# Shaping a nanobody against ArdA

A loop phenylalanine, just ahead of a run of acidic residues, marks this site on the antirestriction protein ArdA from Corynebacterium cystitidis. None of the nanobodies here has been made or assayed: structures and binding effects alike are computed.

Target sequence: MTWELMAFDPAAVPCSTYEDVAEWKNRAMHDPSYRGEESERANNFYLDLSEKFPAFNPDEADEEELDAMIEASDEVLLYDDLFVDYVADADYVYGWFGYGLAEKVEAFAREKAKELGLAYFDVNECTITMPDGSVLKK

Starting nanobody: QVQLVESGGGLVQPGGSLRLSCVASGFTLSGYIINWFRQAPGKEREFVAGVYEILDLTYYADSVKGRFTVSRDDAKNTVYLQMNSLKPEDTGVYYCKRRAGRKEPDLWGQGTQVTVSS

Structure prediction before any mutation:
């Protein structure tokens, strides 16, 4: 089970309402014919986020390294708590994170999205924070 | 120009100590998973120790636990490996590694030789 976020370029996405964005998100992520307009801001968000929180798949990690990390946590962490993965596309970045990382990732990602002028879609709370600070709700 | 450079290796007697440094340039170490690996002649690289700052974890292979300590100095952009109670079995080239993104290879240093011999 993962914590999820999305950042997208509101100049490239129909985003007057939460429902507009939710419909766009479904197309962008599932329609193989979808072609977004390239966004330097979205790309910079991906580069900054993935530099700070590099992709990490526990199933592909060095086994002794992973066992040592879990042991050092006094068995509080589970394998899935360390998971990080991304999809970066022309006008958005979508991320999956283990719950052990979620609070720190959220704080960094919200600030970075604001800095870069991107909208931040909190998939878990069903809210979208626009660059001007306004919030679209389900 | 992103790189890691290890130093501090050398020849030491059994029971001695060494402190290795891994200096990063071209990026800031803070937040990354940084690991130490070692490779003895004729063997595969093996995990030694690591640090994951975001989770406030330091972690160690069973073979070095209690003898080695990893630490960081963010002001110097450096990770250290303090090696105490060294044994001949600790002989090898020690590498530091930064985990890269999903499709990028890990970033490795060039290594520093540690030889534990009477």
């Amino acid at each position: 089970m993962t914590w999820e976020l999305m950042a997208f370029d509101p100049a490239a996405v129909p985003c007057s309402t939460y429902e507009d964005v939710a419909e766009w998100k479904n197309r962008a992520m599932h329609d193989p014919s979808y072609r977004g307009e390239e966004s330097e801001r979205a790309n910079n968000f991906y580069l900054d986020l993935s530099e700070k929180f590099p992709a990490f798949n526990p199933d592909e990690a060095d086994e002794e390294e992973l066992d040592a990390m879990i042991e050092a946590s006094d068995e509080v962490l589970l394998y899935d708590d360390l998971f990080v993965d991304y999809v970066a596309d022309a006008d958005y970045v979508y991320g999956w994170f283990g719950y052990g990382l979620a609070e720190k990732v959220e704080a960094f990602a919200r600030e970075k999205a604001k800095e870069l002028g991107l909208a931040y879609f909190d998939v878990n709370e069903c809210t979208i924070t626009m660059p001007d600070g306004s919030v679209l709700k389900k | 120009q992103v790189q890691l450079v290890e130093s501090g290796g050398g020849l030491v007697q059994p029971g001695g100590s060494l402190r290795l440094s891994c200096v990063a340039s071209g990026f800031t170490l803070s937040g990354y998973i940084i690991n130490w690996f070692r490779q003895a002649p004729g063997k595969e690289r093996e995990f030694v120790a690591g640090v994951y700052e975001i989770l406030d974890l330091t972690y160690y292979a069973d073979s070095v636990k209690g003898r080695f300590t990893v630490s960081r100095d963010d002001a110097k952009n450096t990770v250290y490996l303090q090696m105490n109670s060294l044994k001949p079995e600790d002989t090898g080239v020690y590498y530091c590694k930064r985990r890269a993104g999903r499709k990028e290879p890990d970033l490795w240093g060039q290594g520093t030789q540690v030889t534990v011999s009477s």

Numbering runs sequentially along each chain and follows no antibody scheme. Each candidate makes substitutions in the best design so far.

## CDR1 and CDR2 along the target's helices

Q: Binder S30 hydrogen-bonds through its backbone to target K52, Y32 hydrogen-bonds to target E51, and Y59 rests on target A68 and M69. What do S30→L, Y32→R and Y59→W do?

A: The modelled interaction gets weaker, so the starting design stays. The arginine forms a salt bridge with E51 and the tryptophan hydrogen-bonds to target E65, but the leucine finds no steady partner and binder Y52 leaves M69. Those losses may outweigh the gains.

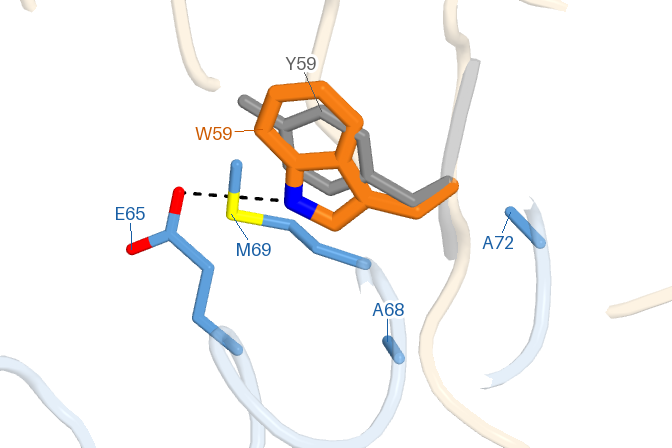
Y59→W is shown with the old side chain gray, the new one orange, and target E65, A68, M69 and A72 blue. The close-ups each come from a single predicted structure, whose polar contacts are dashed; the text counts only contacts that most of the models share.

## CDR2 and CDR3 around target F53 and F56

Q: Binder I54 contacts target F53 and K104, while R99 lies against target F56 and pairs with E65. How do I54→V and R99→F fare?

A: This candidate is predicted to bind far better, and both substitutions carry forward. The pose shifts, and the phenylalanine meets target F56, A61, E65, L66 and M69, while the valine keeps F53 and a backbone hydrogen bond to K104. The largely nonpolar patch probably suits a hydrophobic side chain better than arginine, though neither substitution is tried alone.

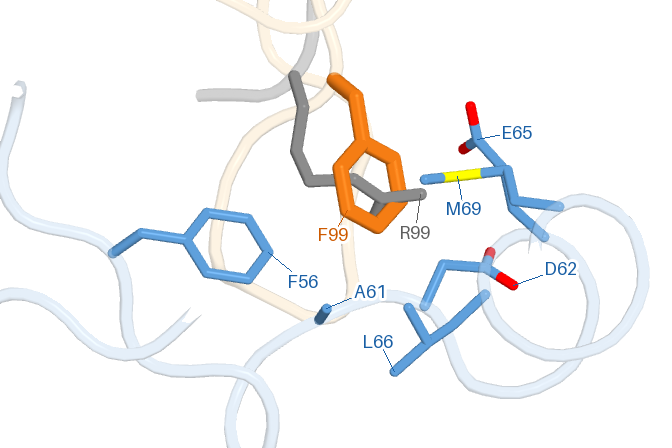
R99→F is shown among target F56, A61, E65, L66 and M69, with the old binder laid onto the new pose.

Q: Binder G101 only grazes target F56, N57, E60 and A61. What comes of G101→D?

A: The calculation strongly disfavors it. The aspartate merely brushes target A55 and F56, while binder N35 loses target M69 and binder K65 loses a salt bridge to target D74. In this setting, the charge may approach an acidic surface without a compensating bond.

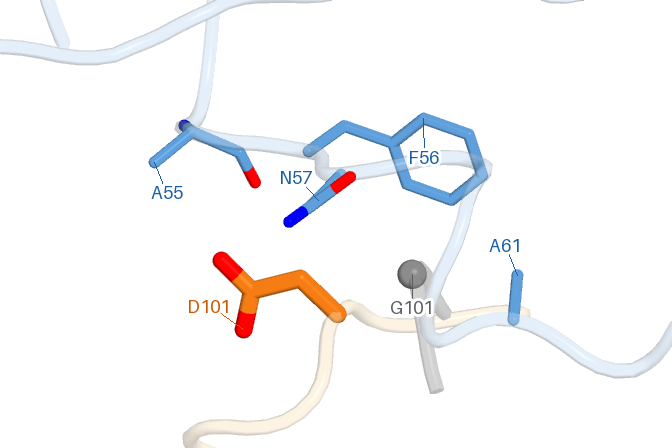
G101→D is shown beside target A55, F56, N57 and A61.

Q: Binder V54 touches target F53 and bonds through its backbone to K104, and G101 still skims the target's F56 loop. What about V54→W with G101→I?

A: The pair is predicted to be very harmful and is dropped. No reliable pose emerges, so contacts cannot explain the result, although both substitutions add bulk that might not fit.

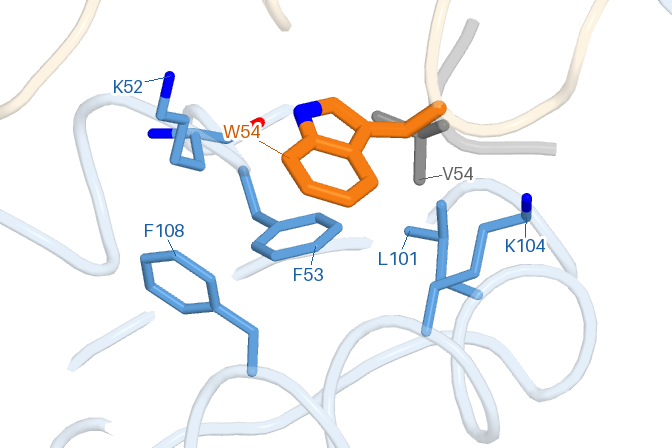
V54→W is shown with target K52, F53, L101, K104 and F108.

Q: Binder L55 leans on target L101, and binder G101 has only faint contacts. How does the design respond to L55→F and G101→L?

A: It is predicted to bind worse, and neither is kept. The phenylalanine reaches target D81, G100, L101 and K104, and the leucine meets target F56. Binder Y52 trades target L101 for L77, suggesting that the extra packing displaces a neighbor.

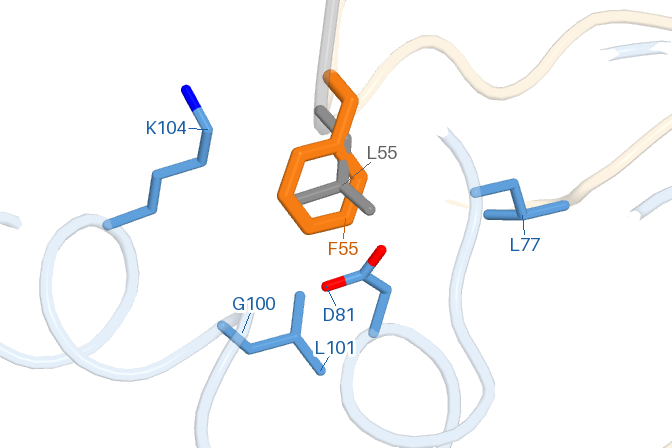
L55→F is shown near target L77, D81, G100, L101 and K104.

Q: Binder Y59 now lies on target M69, A72 and S73, F99 fills the patch between target F56 and M69, and G101 skims the loop. What follows from Y59→F, F99→L and G101→D?

A: The modelled interaction gets stronger, making this the best design so far. Binder F59 adds target L77, and L99 retains target F56, E65 and L66. Binder D101 now settles against target F56, E60 and A61 and hydrogen-bonds to the backbone of N57. The same aspartate is disfavored alone, so perhaps the smaller residue at 99 lets it seat. The three substitutions share the credit.

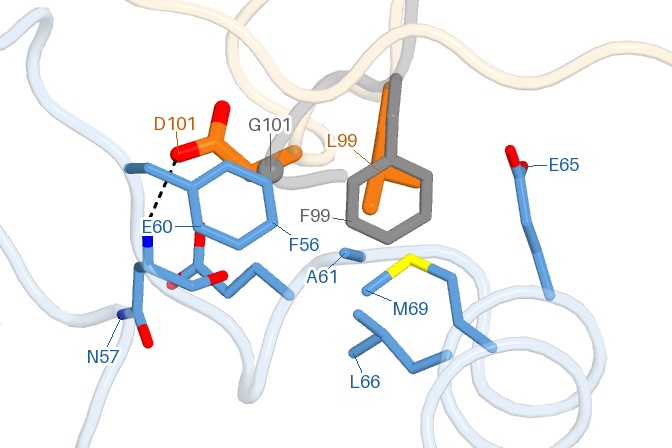
F99→L and G101→D are shown with target F56, N57, E60, A61, E65 and L66.

Q: Binder Y32 touches target P54, L55 touches target G100 and L101, and D101 bonds to target N57. What is the effect of Y32→V, L55→T and D101→M?

A: Predicted binding is far worse, and the candidate is set aside. Methionine covers the same residues as aspartate, but its side chain cannot supply the hydrogen bond. The valine loses P54, the threonine loses G100, and binder T28 lets go of target E51. These losses probably add up.

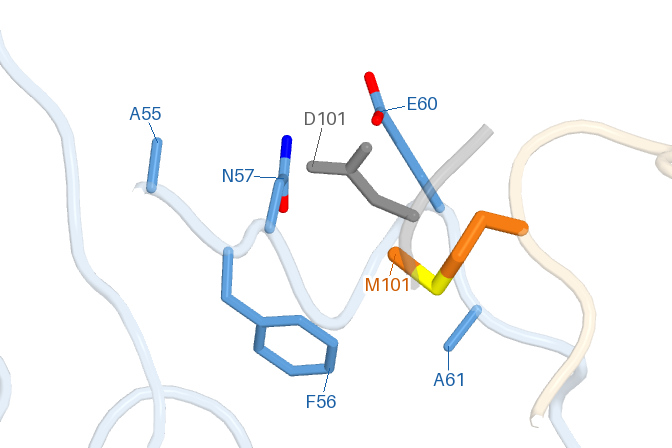
D101→M is shown beside target A55, F56, N57, E60 and A61.

## The surface around target M69, L77 and L82

Q: Binder G31 lightly brushes target K52 and P54, and F59 sits on target M69, A72, S73 and L77. Where do G31→E and F59→H lead?

A: They are strongly disfavored by the calculation and discarded. Without a dependable pose, any reason is a guess: glutamate may crowd the glycine's position, or histidine may be too polar for its neighbors.

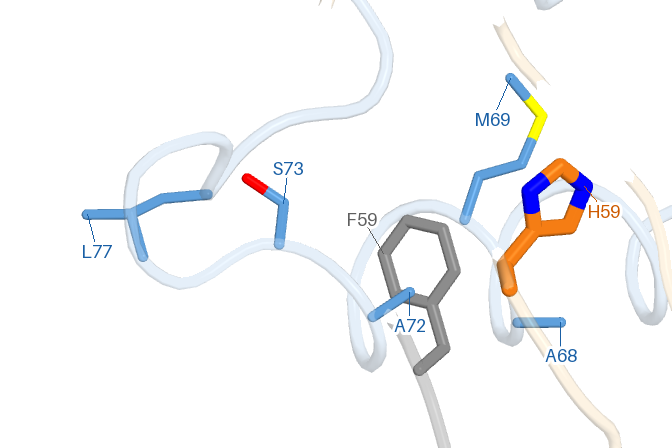
F59→H is shown with target A68, M69, A72, S73 and L77.

Q: Binder Y52 contacts target L82, L57 contacts target E75 and L77, and L99 contacts target F56, E65 and L66. What happens with Y52→D, L57→F and L99→Q?

A: The modelled interaction gets much weaker, so none carries forward. The nanobody's placement is uncertain, but putting polar groups at two positions that face target leucines is a plausible cost.

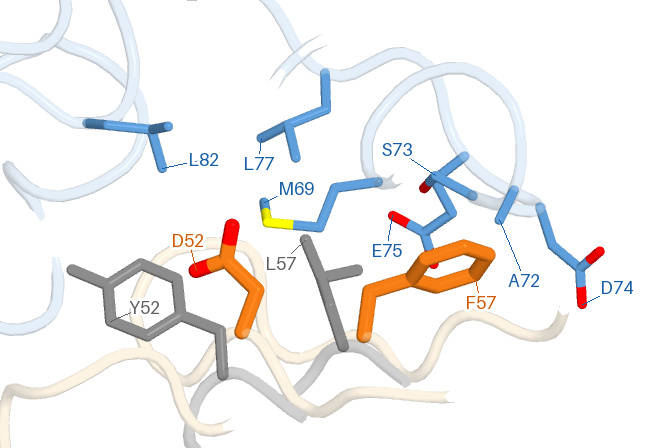
L57→F and Y52→D are shown near target M69, E75, L77 and L82, with the variant laid onto the earlier design's pose.

## CDR1 and the stretch from target E51 to F56

Q: Binder Y32 rests on target P54, I33 on target M69 and L82, and D101 on the target's F56 loop. How do Y32→L, I33→R and D101→Y turn out?

A: Together they are predicted to be very harmful and are not kept. In a shifted pose, the arginine meets target F56 and pairs with E65, the new tyrosine moves to target E51 and P54, and the leucine hardly reaches E51. The salt bridge apparently cannot replace the nonpolar packing and the bond to target N57.

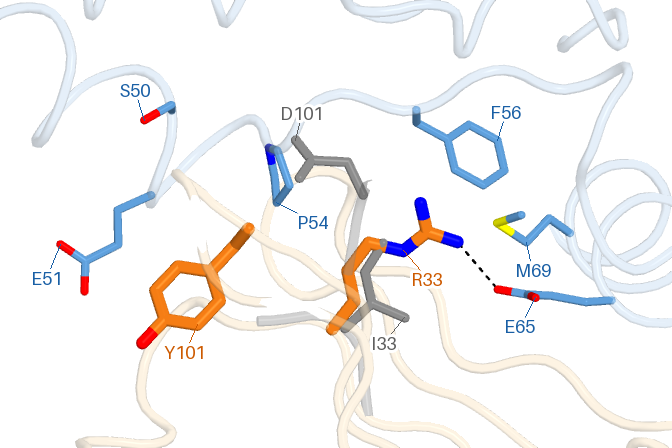
D101→Y and I33→R are shown with target E51, P54, F56, E65 and M69, with the old binder laid onto the new pose.

Q: Binder Y32 contacts target P54, E53 just reaches target K104, and L99 lies among target F56, E65 and L66. What do Y32→E, E53→R and L99→R bring?

A: This candidate is predicted to bind far worse and is dropped. Binder R99 regains its salt bridge to E65 but lacks the L66 contact, and the other two new residues touch little. The pose shifts and binder T28 loses target E51. The result is consistent with a nonpolar preference at 99, without proving it.

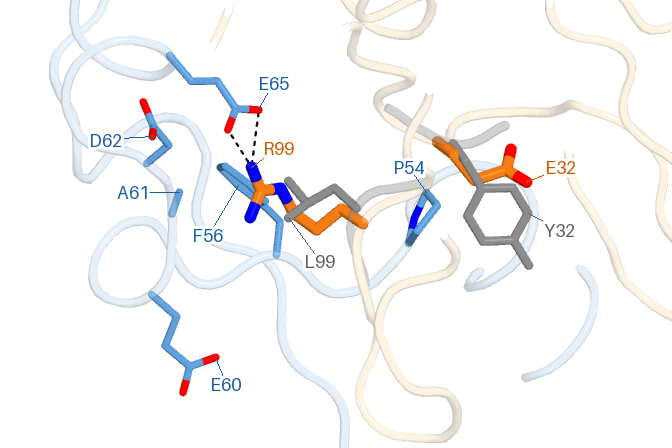
L99→R and Y32→E are shown near target P54, F56, A61 and E65, with the old binder laid onto the new pose.

Q: Binder T28 hydrogen-bonds to target E51, and Y52 lies against target L82. What results from T28→R and Y52→F?

A: The calculation disfavors the pair, leaving the best design so far unchanged. The arginine touches E51 with neither a hydrogen bond nor a salt bridge. The phenylalanine keeps L82 and gains target L101, which binder V54 loses. The missing hydrogen bond may be the main cost.

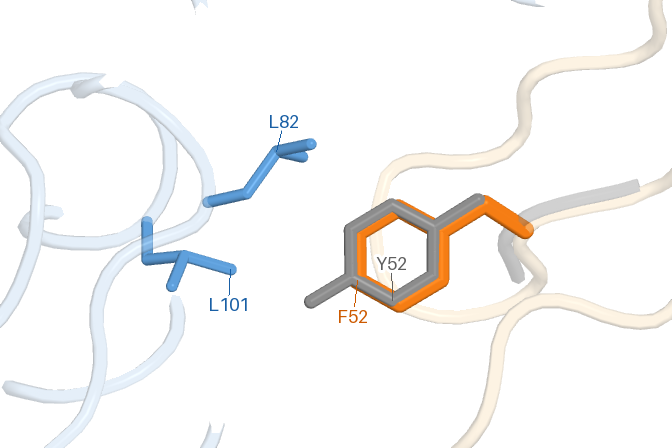
Y52→F is shown beside target L82 and L101.

## CDR3 beside target E60 and A61

Q: Binder A100 makes only glancing contact with target F56, A61 and D62. What does A100→G do?

A: It is predicted to be helpful and is kept. Glycine itself touches little, but binder R102 gains a salt bridge to target E60 and changes its backbone bonding there. Added flexibility probably lets CDR3 settle differently, even though binder D106 ends up near the like charge of target D62.

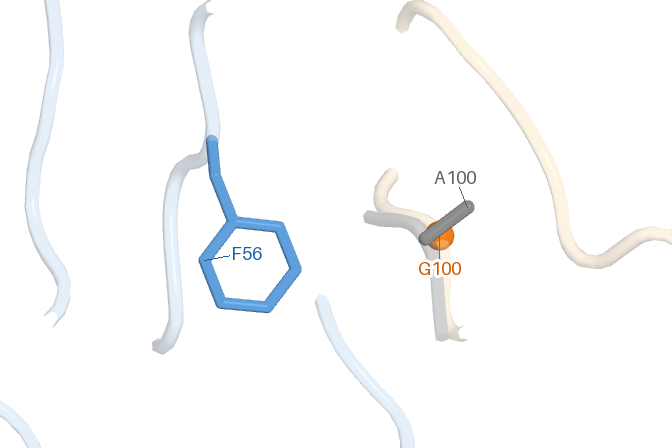
A100→G is shown next to target F56.

Q: Binder I33 touches target M69 and L82, L99 touches target F56, A61, E65 and L66, and D101 bonds to target N57 close to acidic E60. How do I33→M, L99→W and D101→L fare?

A: The modelled interaction becomes far weaker, and all three are discarded. The methionine trades L82 for F56, the tryptophan loses F56, and the leucine moves to target P54 and A55. CDR1 also loses its contacts with target E51 and P54. An oversized residue at 99 and the lost N57 bond could both contribute.

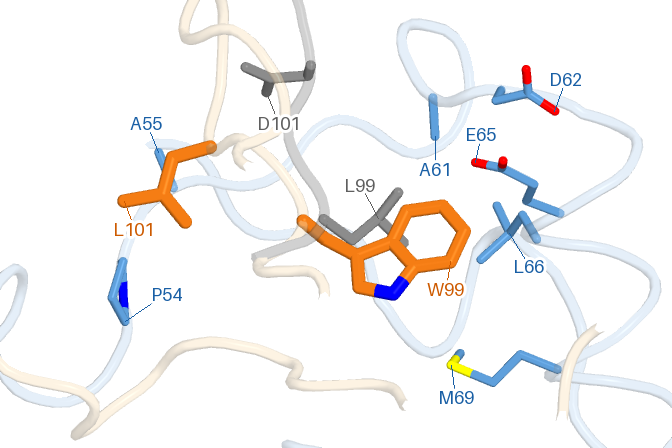
L99→W and D101→L are shown with target P54, A55, A61, E65 and L66.

Q: Binder G100 skims target F56, E60 and A61. What is the effect of G100→H?

A: The candidate is predicted to bind worse, so glycine stays. Histidine gains no firm contact, and the hydrogen bonds between binder R102 and target E60 rearrange. With alanine also trailing glycine, backbone freedom seems to matter more here than a side chain.

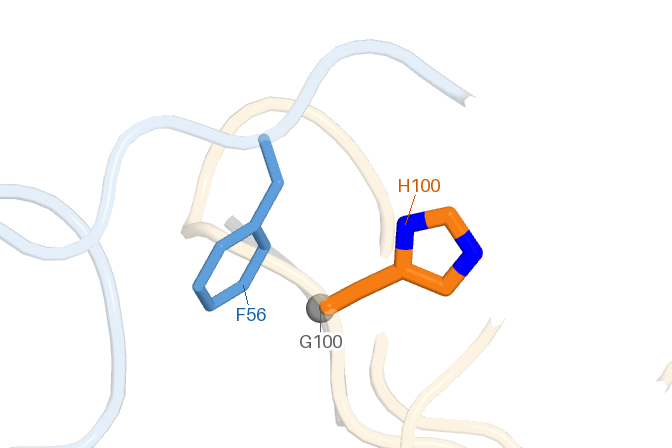
G100→H is shown next to target F56.

## The whole interface

The best design overall carries I54→V, Y59→F, R99→L, A100→G and G101→D. It is predicted to bind far better than the start, with a confidently modelled interface.

Final sequence: QVQLVESGGGLVQPGGSLRLSCVASGFTLSGYIINWFRQAPGKEREFVAGVYEVLDLTFYADSVKGRFTVSRDDAKNTVYLQMNSLKPEDTGVYYCKRLGDRKEPDLWGQGTQVTVSS

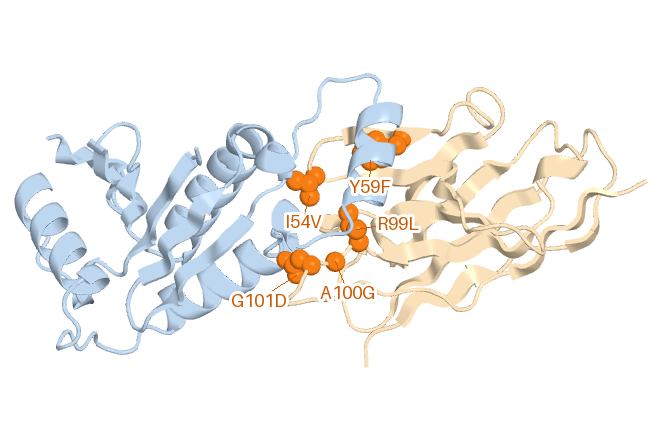
The final complex is shown with the target pale blue, the binder pale orange, and side chains that differ from the start as orange spheres.

The predictions favor a nonpolar center. Leucine at binder position 99 meets target F56 and L66, isoleucine at 33 meets target M69 and L82, and phenylalanine at 59 meets target M69 and L77. Binder Y52, V54 and L55 extend this packing around target L101.

Around that center, they favor well-placed polar contacts: binder T28 with target E51, N35 and K97 with target E65, D56 with target K104, and R102 with target E60. Binder position 100 does best as glycine, and aspartate at 101 is favored in the setting where it reaches the backbone of target N57.

The calculation disfavors candidates that put charged or polar side chains in the center, or tryptophan at binder 54, 59 or 99, although that evidence comes from combined substitutions. Even on this acidic target, an added salt bridge is not predicted to help when it comes at the expense of nonpolar packing.